User: What chemical problem does this site on a DUF3168 domain-containing protein, from a viral metagenome, pose for a 64-residue minibinder?

Target: MQIEQGLMTYLLAQSGITDLVGQRIFFVKAAQDVEKPYLVLTKVTGPRESSHDGASGLAHPRFQVSVFAETYAGAKVIALAVQAALEGYQGLMDEVYVDGVFYDDENDFYEDDTKLYHVASDYIIWHGE

Starting binder: EETIREAIIRKLFEKFPNPELVEDMISFLDRVAPDDPEKQERVVELFVIFYEKNKDKFEEEEKQ

The two are predicted to dock like this:
Amino acid sequence: MQIEQGLMTYLLAQSGITDLVGQRIFFVKAAQDVEKPYLVLTKVTGPRESSHDGASGLAHPRFQVSVFAETYAGAKVIALAVQAALEGYQGLMDEVYVDGVFYDDENDFYEDDTKLYHVASDYIIWHGE
Amino acid sequence: EETIREAIIRKLFEKFPNPELVEDMISFLDRVAPDDPEKQERVVELFVIFYEKNKDKFEEEEKQ
């Protein structure tokens, strides 16, 4: 089971998120001319995500959830809805059992070329295989 | 017919001091939850939480 598919499935099941962005959740990149607002999910690579945690056998990948919205307040509200769904979650994401989710960081940007606010939030997801 | 919407708008102006922020919030509500006042009320609750978590940033401008 891939945690990536689990994360996507979980977020699409959260009415607090889909009420705001509909089904517009994408991995890696959004479609051209996508309606606003939308989310982009990115798996962040690094030394700690390269292998399983030896003794426990748990993986702890890091994911960035990026919100793109036409207003700053809208972007922050969507980021808050995502945080409410993810931070501290323990349970199933599709067929993957998640032992816990850690909220790590948040950064705000403005994309000059698209005129969109971008709020990027990082989550560490601990799960078994 | 617009009683629920008037209440939502009134609540926003009561809760948030910046009229431009309120207008952005109303625009966002109509974009994400058109013709759905119960959903709009849920989104307003998120705006309240957002404002309270960031209240120091707004008060920072007033103290300078």
């Amino acid at each position: 089971m891939q945690i990536e598919q689990g994360l996507m499935t979980y977020l699409l099941a959260q009415s607090g998120i889909t009420d705001l962005v509909g089904q517009r959740i994408f991995f890696v990149k959004a479609a051209q001319d996508v309606e606003k607002p939308y989310l982009v999910l990115t798996k962040v690579t690094g030394p700690r995500e390269s292998s399983h945690d030896g003794a426990s056998g748990l993986a702890h990948p890091r994911f960035q959830v990026s919100v793109f919205a036409e207003t700053y307040a809208g972007a922050k509200v969507i980021a808050l809805a995502v945080q409410a769904a993810l931070e501290g979650y323990q349970g199933l994401m599709d067929e993957v059992y998640v032992d816990g989710v850690f909220y790590d960081d948040e950064n705000d940007f403005y994309e000059d070329d698209t005129k969109l606010y971008h709020v990027a939030s990082d989550y560490i997801i601990w799960h078994g295989e | 017919e617009e009683t629920i919407r008037e209440a939502i708008i009134r609540k926003l102006f009561e809760k948030f001091p910046n009229p431009e922020l309120v207008e952005d919030m109303i625009s966002f509500l109509d974009r994400v939850a058109p013709d759905d006042p119960e959903k709009q009320e849920r989104v307003v609750e998120l705006f309240v939480i957002f404002y309270e978590k960031n209240k120091d940033k707004f008060e920072e401008e007033e103290k300078q």

Model: The site mixes greasy helical surface, including target L20, V77 and L80, with charged groups such as D19, E35, E70 and K76. A binder has to cover the former without stranding the latter away from water. Every structure and binding effect discussed here is computed, and none is measured.

User: Each round edits the binder and compares it with the parent, the best design so far. What does E60K, in helix 3, do?

Model: The starting binder has no reliable placement on the target, so neither E60 nor any other residue has known contacts. Predicted binding is unchanged. This charge reversal leaves the placement uncertain, and the parent stays.

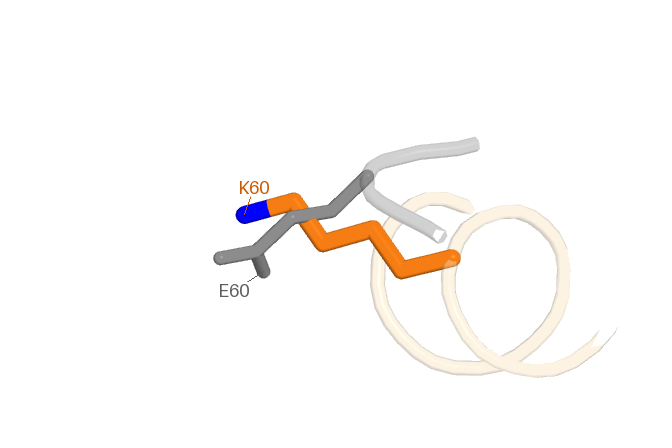
E60K, with no target residue near enough to draw; close-ups show old side chains in gray, new ones in orange and target residues in blue. Here and below, any dashes link polar atoms that lie close in one sampled model; only those that persist from model to model count as bonds in the text.

User: What about L21D+F28W+F47Y?

Model: L21 and F28 lie in helix 2 and F47 in helix 3, all without assigned partners. The combination is predicted to be damaging, and no dependable pose emerges. It adds charge, bulk and a hydroxyl at three hydrophobic positions, so the cost cannot be pinned on one edit.

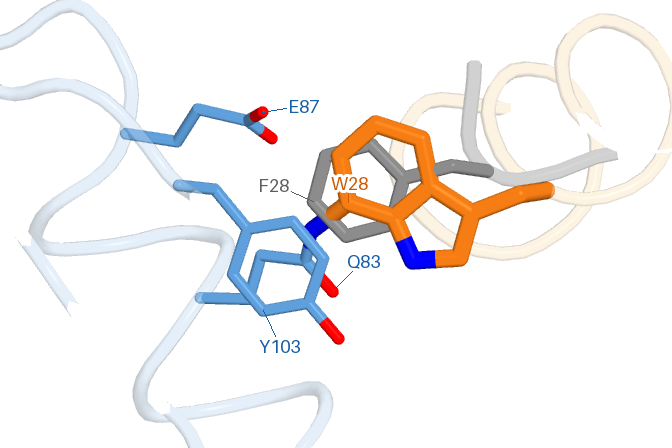
F28W with target Q83, E87 and Y103, the old binder overlaid on the new pose.

User: And F28I alone?

Model: Where the F28 ring rests is unknown in this parent. Isoleucine reduces predicted binding. The pose stays uncertain, but since both residues are hydrophobic, shape may matter here as well as greasiness.

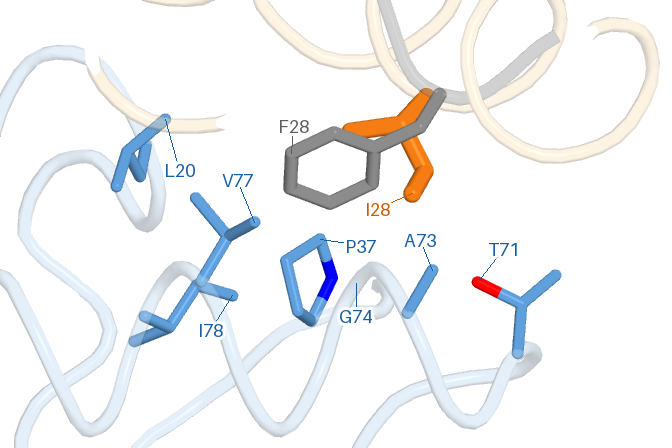
F28I with target L20, G74, V77 and I78.

User: How does L46Y fare?

Model: L46, in helix 3, has no established contact. Tyrosine is predicted to be tolerated. The larger ring brings no settled pose and no advantage, so the parent keeps leucine.

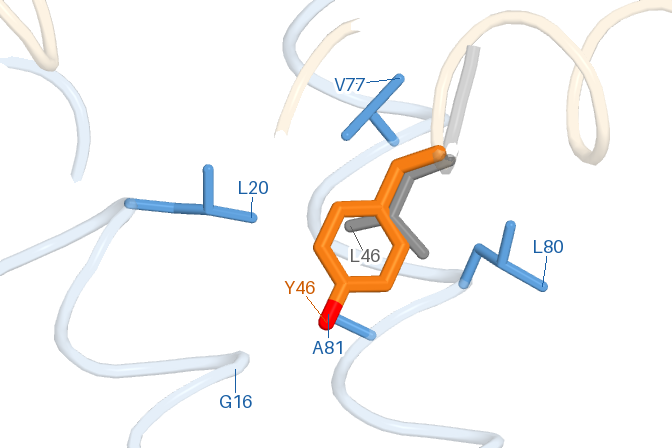
L46Y with target G16, L20, V77, L80 and A81.

User: What happens with D24N?

Model: D24 is an acid in helix 2 whose partners are undetermined. Predicted binding is reduced. Asparagine is similar in size but neutral, which hints that the charge is useful, though there is no trustworthy pose to check.

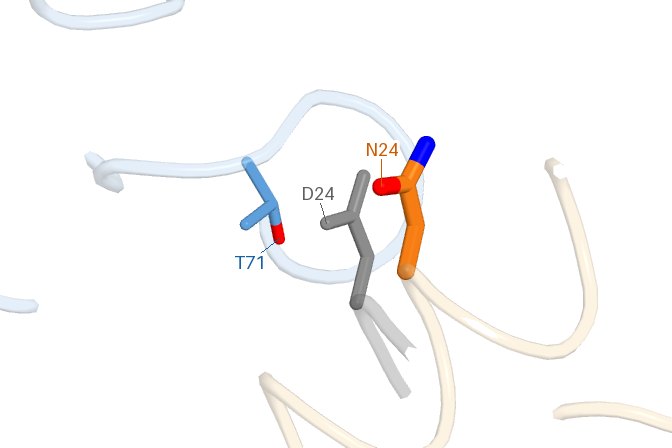
D24N beside target T71.

User: And V32Y, further along helix 2?

Model: V32 cannot be matched to a target residue either. This edit is predicted to be damaging. Tyrosine may be too large for the position, but the complex remains too uncertain to show it.

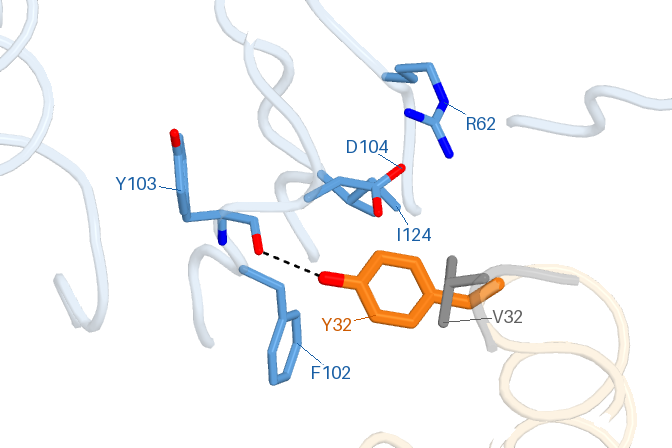
V32Y with target R62, F102 and Y103, the old binder overlaid on the new pose.

User: What does F47Y do by itself?

Model: F47 has no defined neighbors on the target. Adding the hydroxyl reduces predicted binding, and the binder is still unplaced. One possibility is that the ring favors nonpolar surroundings, where a hydroxyl would lack a hydrogen-bond partner.

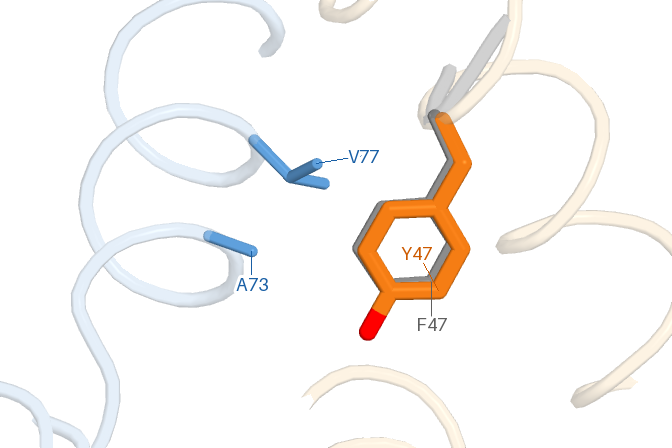
F47Y with target A73 and V77.

User: How about F28H?

Model: The parent still carries F28, with its contacts unresolved. Histidine is predicted to be damaging and yields no firm pose. Together with isoleucine, it suggests that neither a polar ring nor a branched hydrocarbon stands in for phenylalanine's flat, nonpolar face.

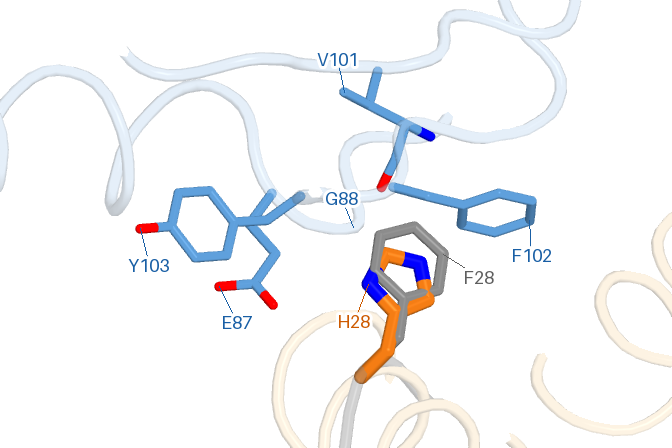
F28H with target E87, F102 and Y103, the old binder overlaid on the new pose.

User: What comes of F28L+L46A+F50L?

Model: These hydrophobic residues span helices 2 and 3, with no known partners. Predicted binding is reduced, again without a credible placement. All three side chains shrink, so lost packing surface is a plausible cause, though their shares cannot be separated.

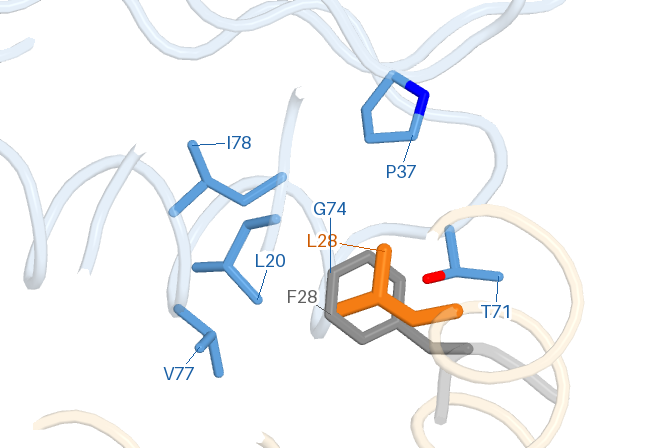
F28L with target L20, G74, V77 and I78.

User: And R42Q?

Model: R42 sits in helix 3, with no identifiable target contact. Glutamine is predicted to be damaging. The pose remains unresolved, but the loss of positive charge could matter against a target rich in acids.

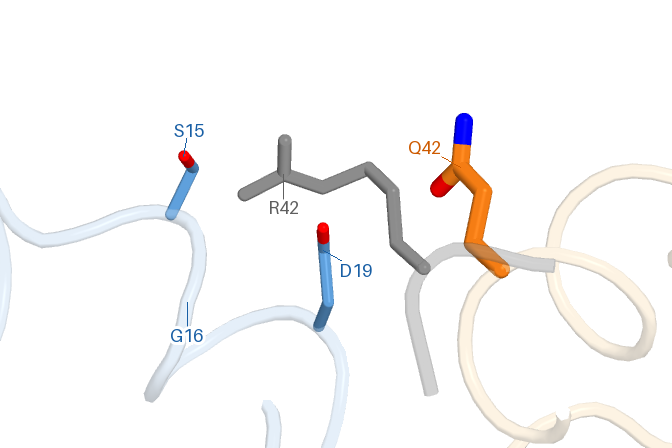
R42Q with target S15, G16 and D19.

User: What about E52K+E60K+E61K?

Model: E52 and E60 are in helix 3 and E61 is in the loop after it, none with assigned contacts. Predicted binding is improved, and this design becomes the parent. It has a credible pose, yet none of the new lysines touches the target steadily. Reversing three charges may ease long-range repulsion from the acidic target. E60K alone made no difference, so the gain seems to need at least one of the other edits.

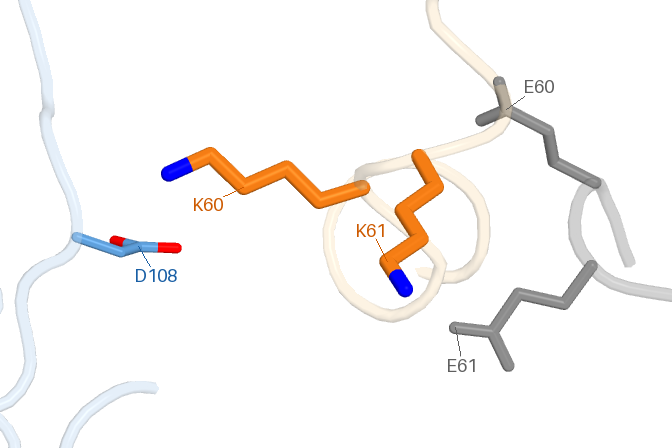
E60K+E61K with target D108, the old binder overlaid on the new pose.

User: How does L21M+F50M+K57Y compare with that parent?

Model: L21 grazes target A73, F50 rests against target K76, and K57, in helix 3, brushes target Y72, K76 and E106. The set is predicted to be damaging and is dropped. M21 and Y57 hold no steady contact, while M50 lies against target A73, K76 and V77, and binder I49 reaches target L80. That extra packing may fail to offset losing the F50 ring or the lysine near target E106, but no edit is isolated.

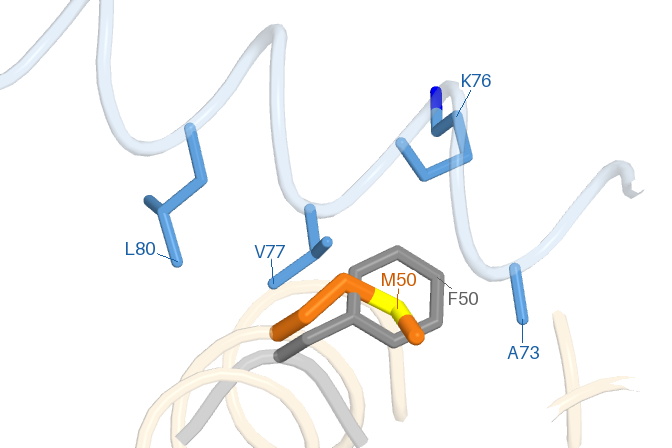
F50M with target A73, K76, V77 and L80.

User: What does V43I do?

Model: V43, in helix 3, leans on target L20. The edit is predicted to be advantageous and is carried forward. I43 keeps that contact, while binder L46 moves from target V77 to L20, and binder F50 leaves target K76 for A81 and A84. The extra methylene seems to reseat the helix on the nonpolar patch.

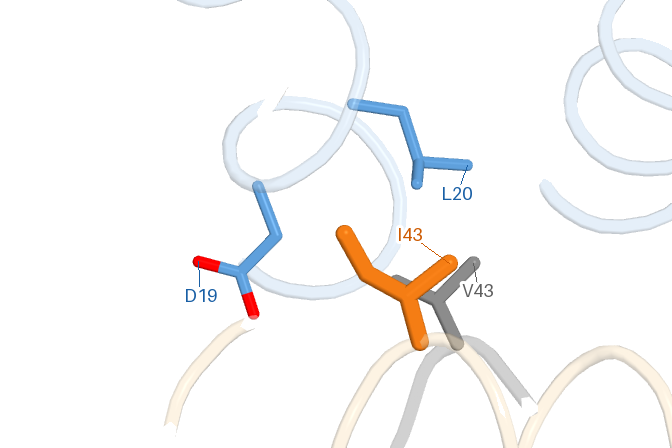
V43I with target D19 and L20.

User: And I49K?

Model: In this parent, I49 of helix 3 makes no lasting contact with the target. Lysine improves predicted binding and joins the parent. K49 makes no steady contact either, but two hydrogen bonds appear elsewhere: binder D24 to the backbone of target Y72, and the backbone of binder K57 to the same tyrosine. The effect looks indirect, perhaps arising from added positive charge or the removal of exposed hydrophobic surface.

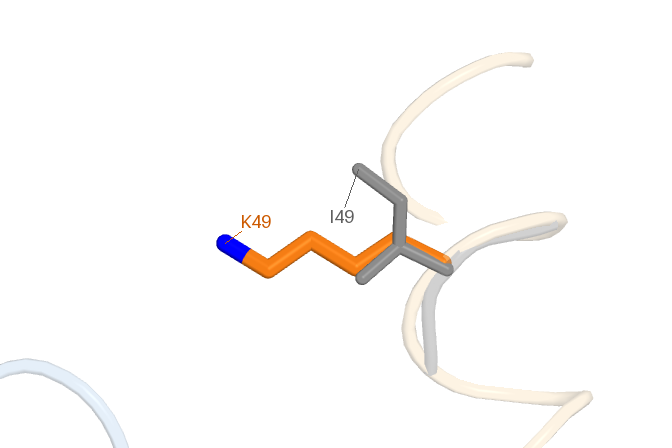
I49K, with no target residue near enough to draw.

User: What happens with R42H+L46R?

Model: R42 forms a salt bridge with target D19, and L46 nestles against target L20. Predicted binding is sharply reduced, so the parent stands. The variant has no reliable pose. Histidine is shorter than arginine and mostly neutral, while R46 puts a charge where a leucine met a leucine. Either could be responsible, and the earlier R42Q result also fits a preference for a long cation at 42.

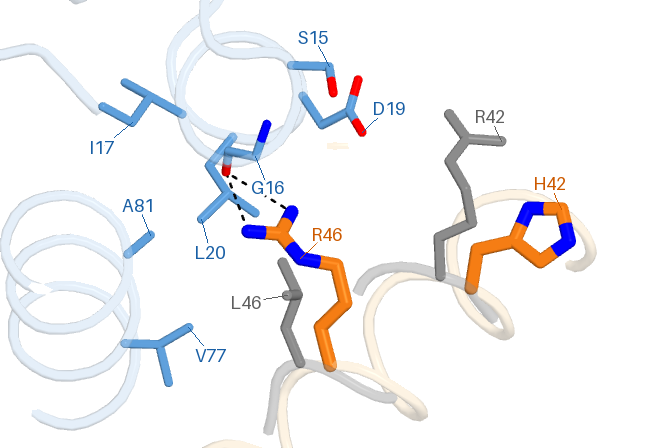
R42H+L46R with target G16, D19, L20 and V77.

User: How about R31T+F58W+E59R?

Model: R31, in helix 2, makes salt bridges to target E35 and E70, lies against E70, and hydrogen-bonds to the backbone of target K36. In helix 3, F58 covers target K76 and L80, and E59 just reaches target Y72. The trio is predicted to be severely damaging. The binder's placement becomes uncertain again. Threonine cannot reproduce the arginine's network, which makes it a likely culprit, but the bulkier W58 and the charge reversal at 59 may contribute.

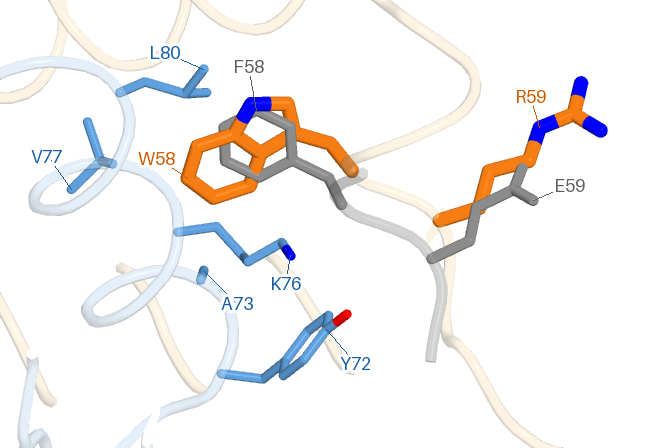
F58W+E59R with target Y72, K76 and L80, the variant overlaid on the parent's pose.

User: What does K11R+D24E do?

Model: K11, in helix 1, has no steady partner on the target. D24 touches target T71 and hydrogen-bonds to the backbone of target Y72 and A73. Predicted binding is improved, and both edits are kept. R11 remains without a steady contact and E24 has the same partners as D24, so the contacts do not explain the gain. A longer acid might meet those backbone NH groups more comfortably, but neither edit is tried alone.

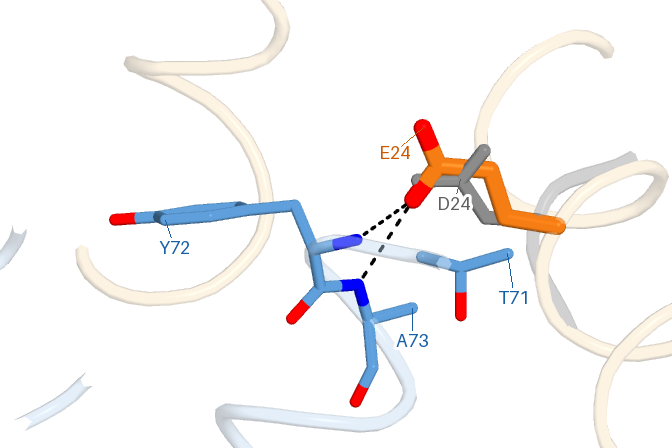
D24E with target T71, Y72 and A73.

User: And R31W+R42L?

Model: R31 pairs with target E35 and E70 and bonds to the backbone of target K36, while R42 pairs with target D19. Predicted binding is greatly reduced, and the parent is retained. No dependable pose survives. Neither tryptophan nor leucine can form a salt bridge, so the acids on both flanks of the site presumably lose their partners, though the cost of each edit is unknown.

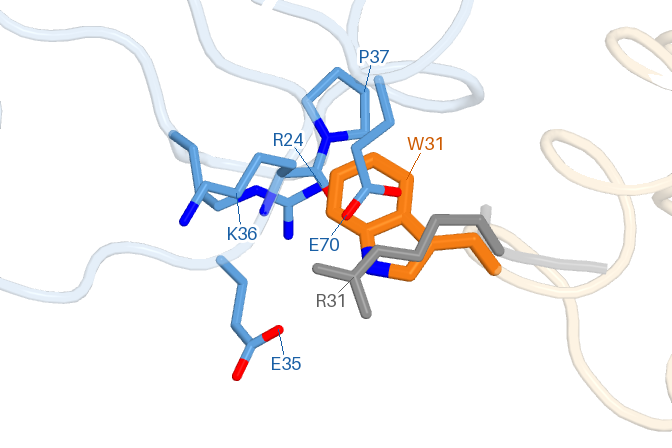
R31W with target E35, K36, P37 and E70, the variant overlaid on the parent's pose.

User: Which design is best overall?

Model: It is the one carrying K11R+D24E+V43I+I49K+E52K+E60K+E61K. Its predicted binding is greatly improved over the start, and its interface is modelled with confidence.

Final binder: EETIREAIIRRLFEKFPNPELVEEMISFLDRVAPDDPEKQERIVELFVKFYKKNKDKFEKKEKQ

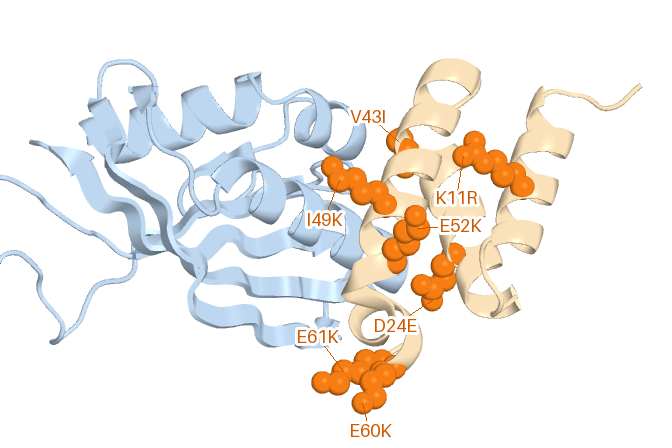
The final complex, with the target in pale blue, the binder in pale orange and side chains that differ from the start as orange spheres.

User: So what does this target want from a binder?

Model: The predictions favor a hydrophobic center built from helices 2 and 3. Binder F28 covers target L20, G74, V77 and I78, while binder F47 meets target A73 and V77, which may explain why both fare best as phenylalanine. Binder I43 and L46 share target L20, and binder V32 sits against target P37. Binder F50 spans target V77, L80, A81 and A84, with binder N54 and F58 also reaching L80.

Around that center, they favor matched polar groups: arginine at 31 for target E35 and E70, arginine at 42 for target D19, and an acid at 24 for the backbone of target Y72 and A73. Binder K39 hydrogen-bonds to the backbone of target D19, and binder K57 pairs with target E106. Outside the contact area, added lysines accompany improved predicted binding.

They disfavor replacing F28, putting tyrosine at 32 or 47, and neutralizing 24 or 42, although those single edits are judged without a reliable pose. The largest predicted losses all come from combinations that remove R31, R42 or both, so those arginines are best left in place.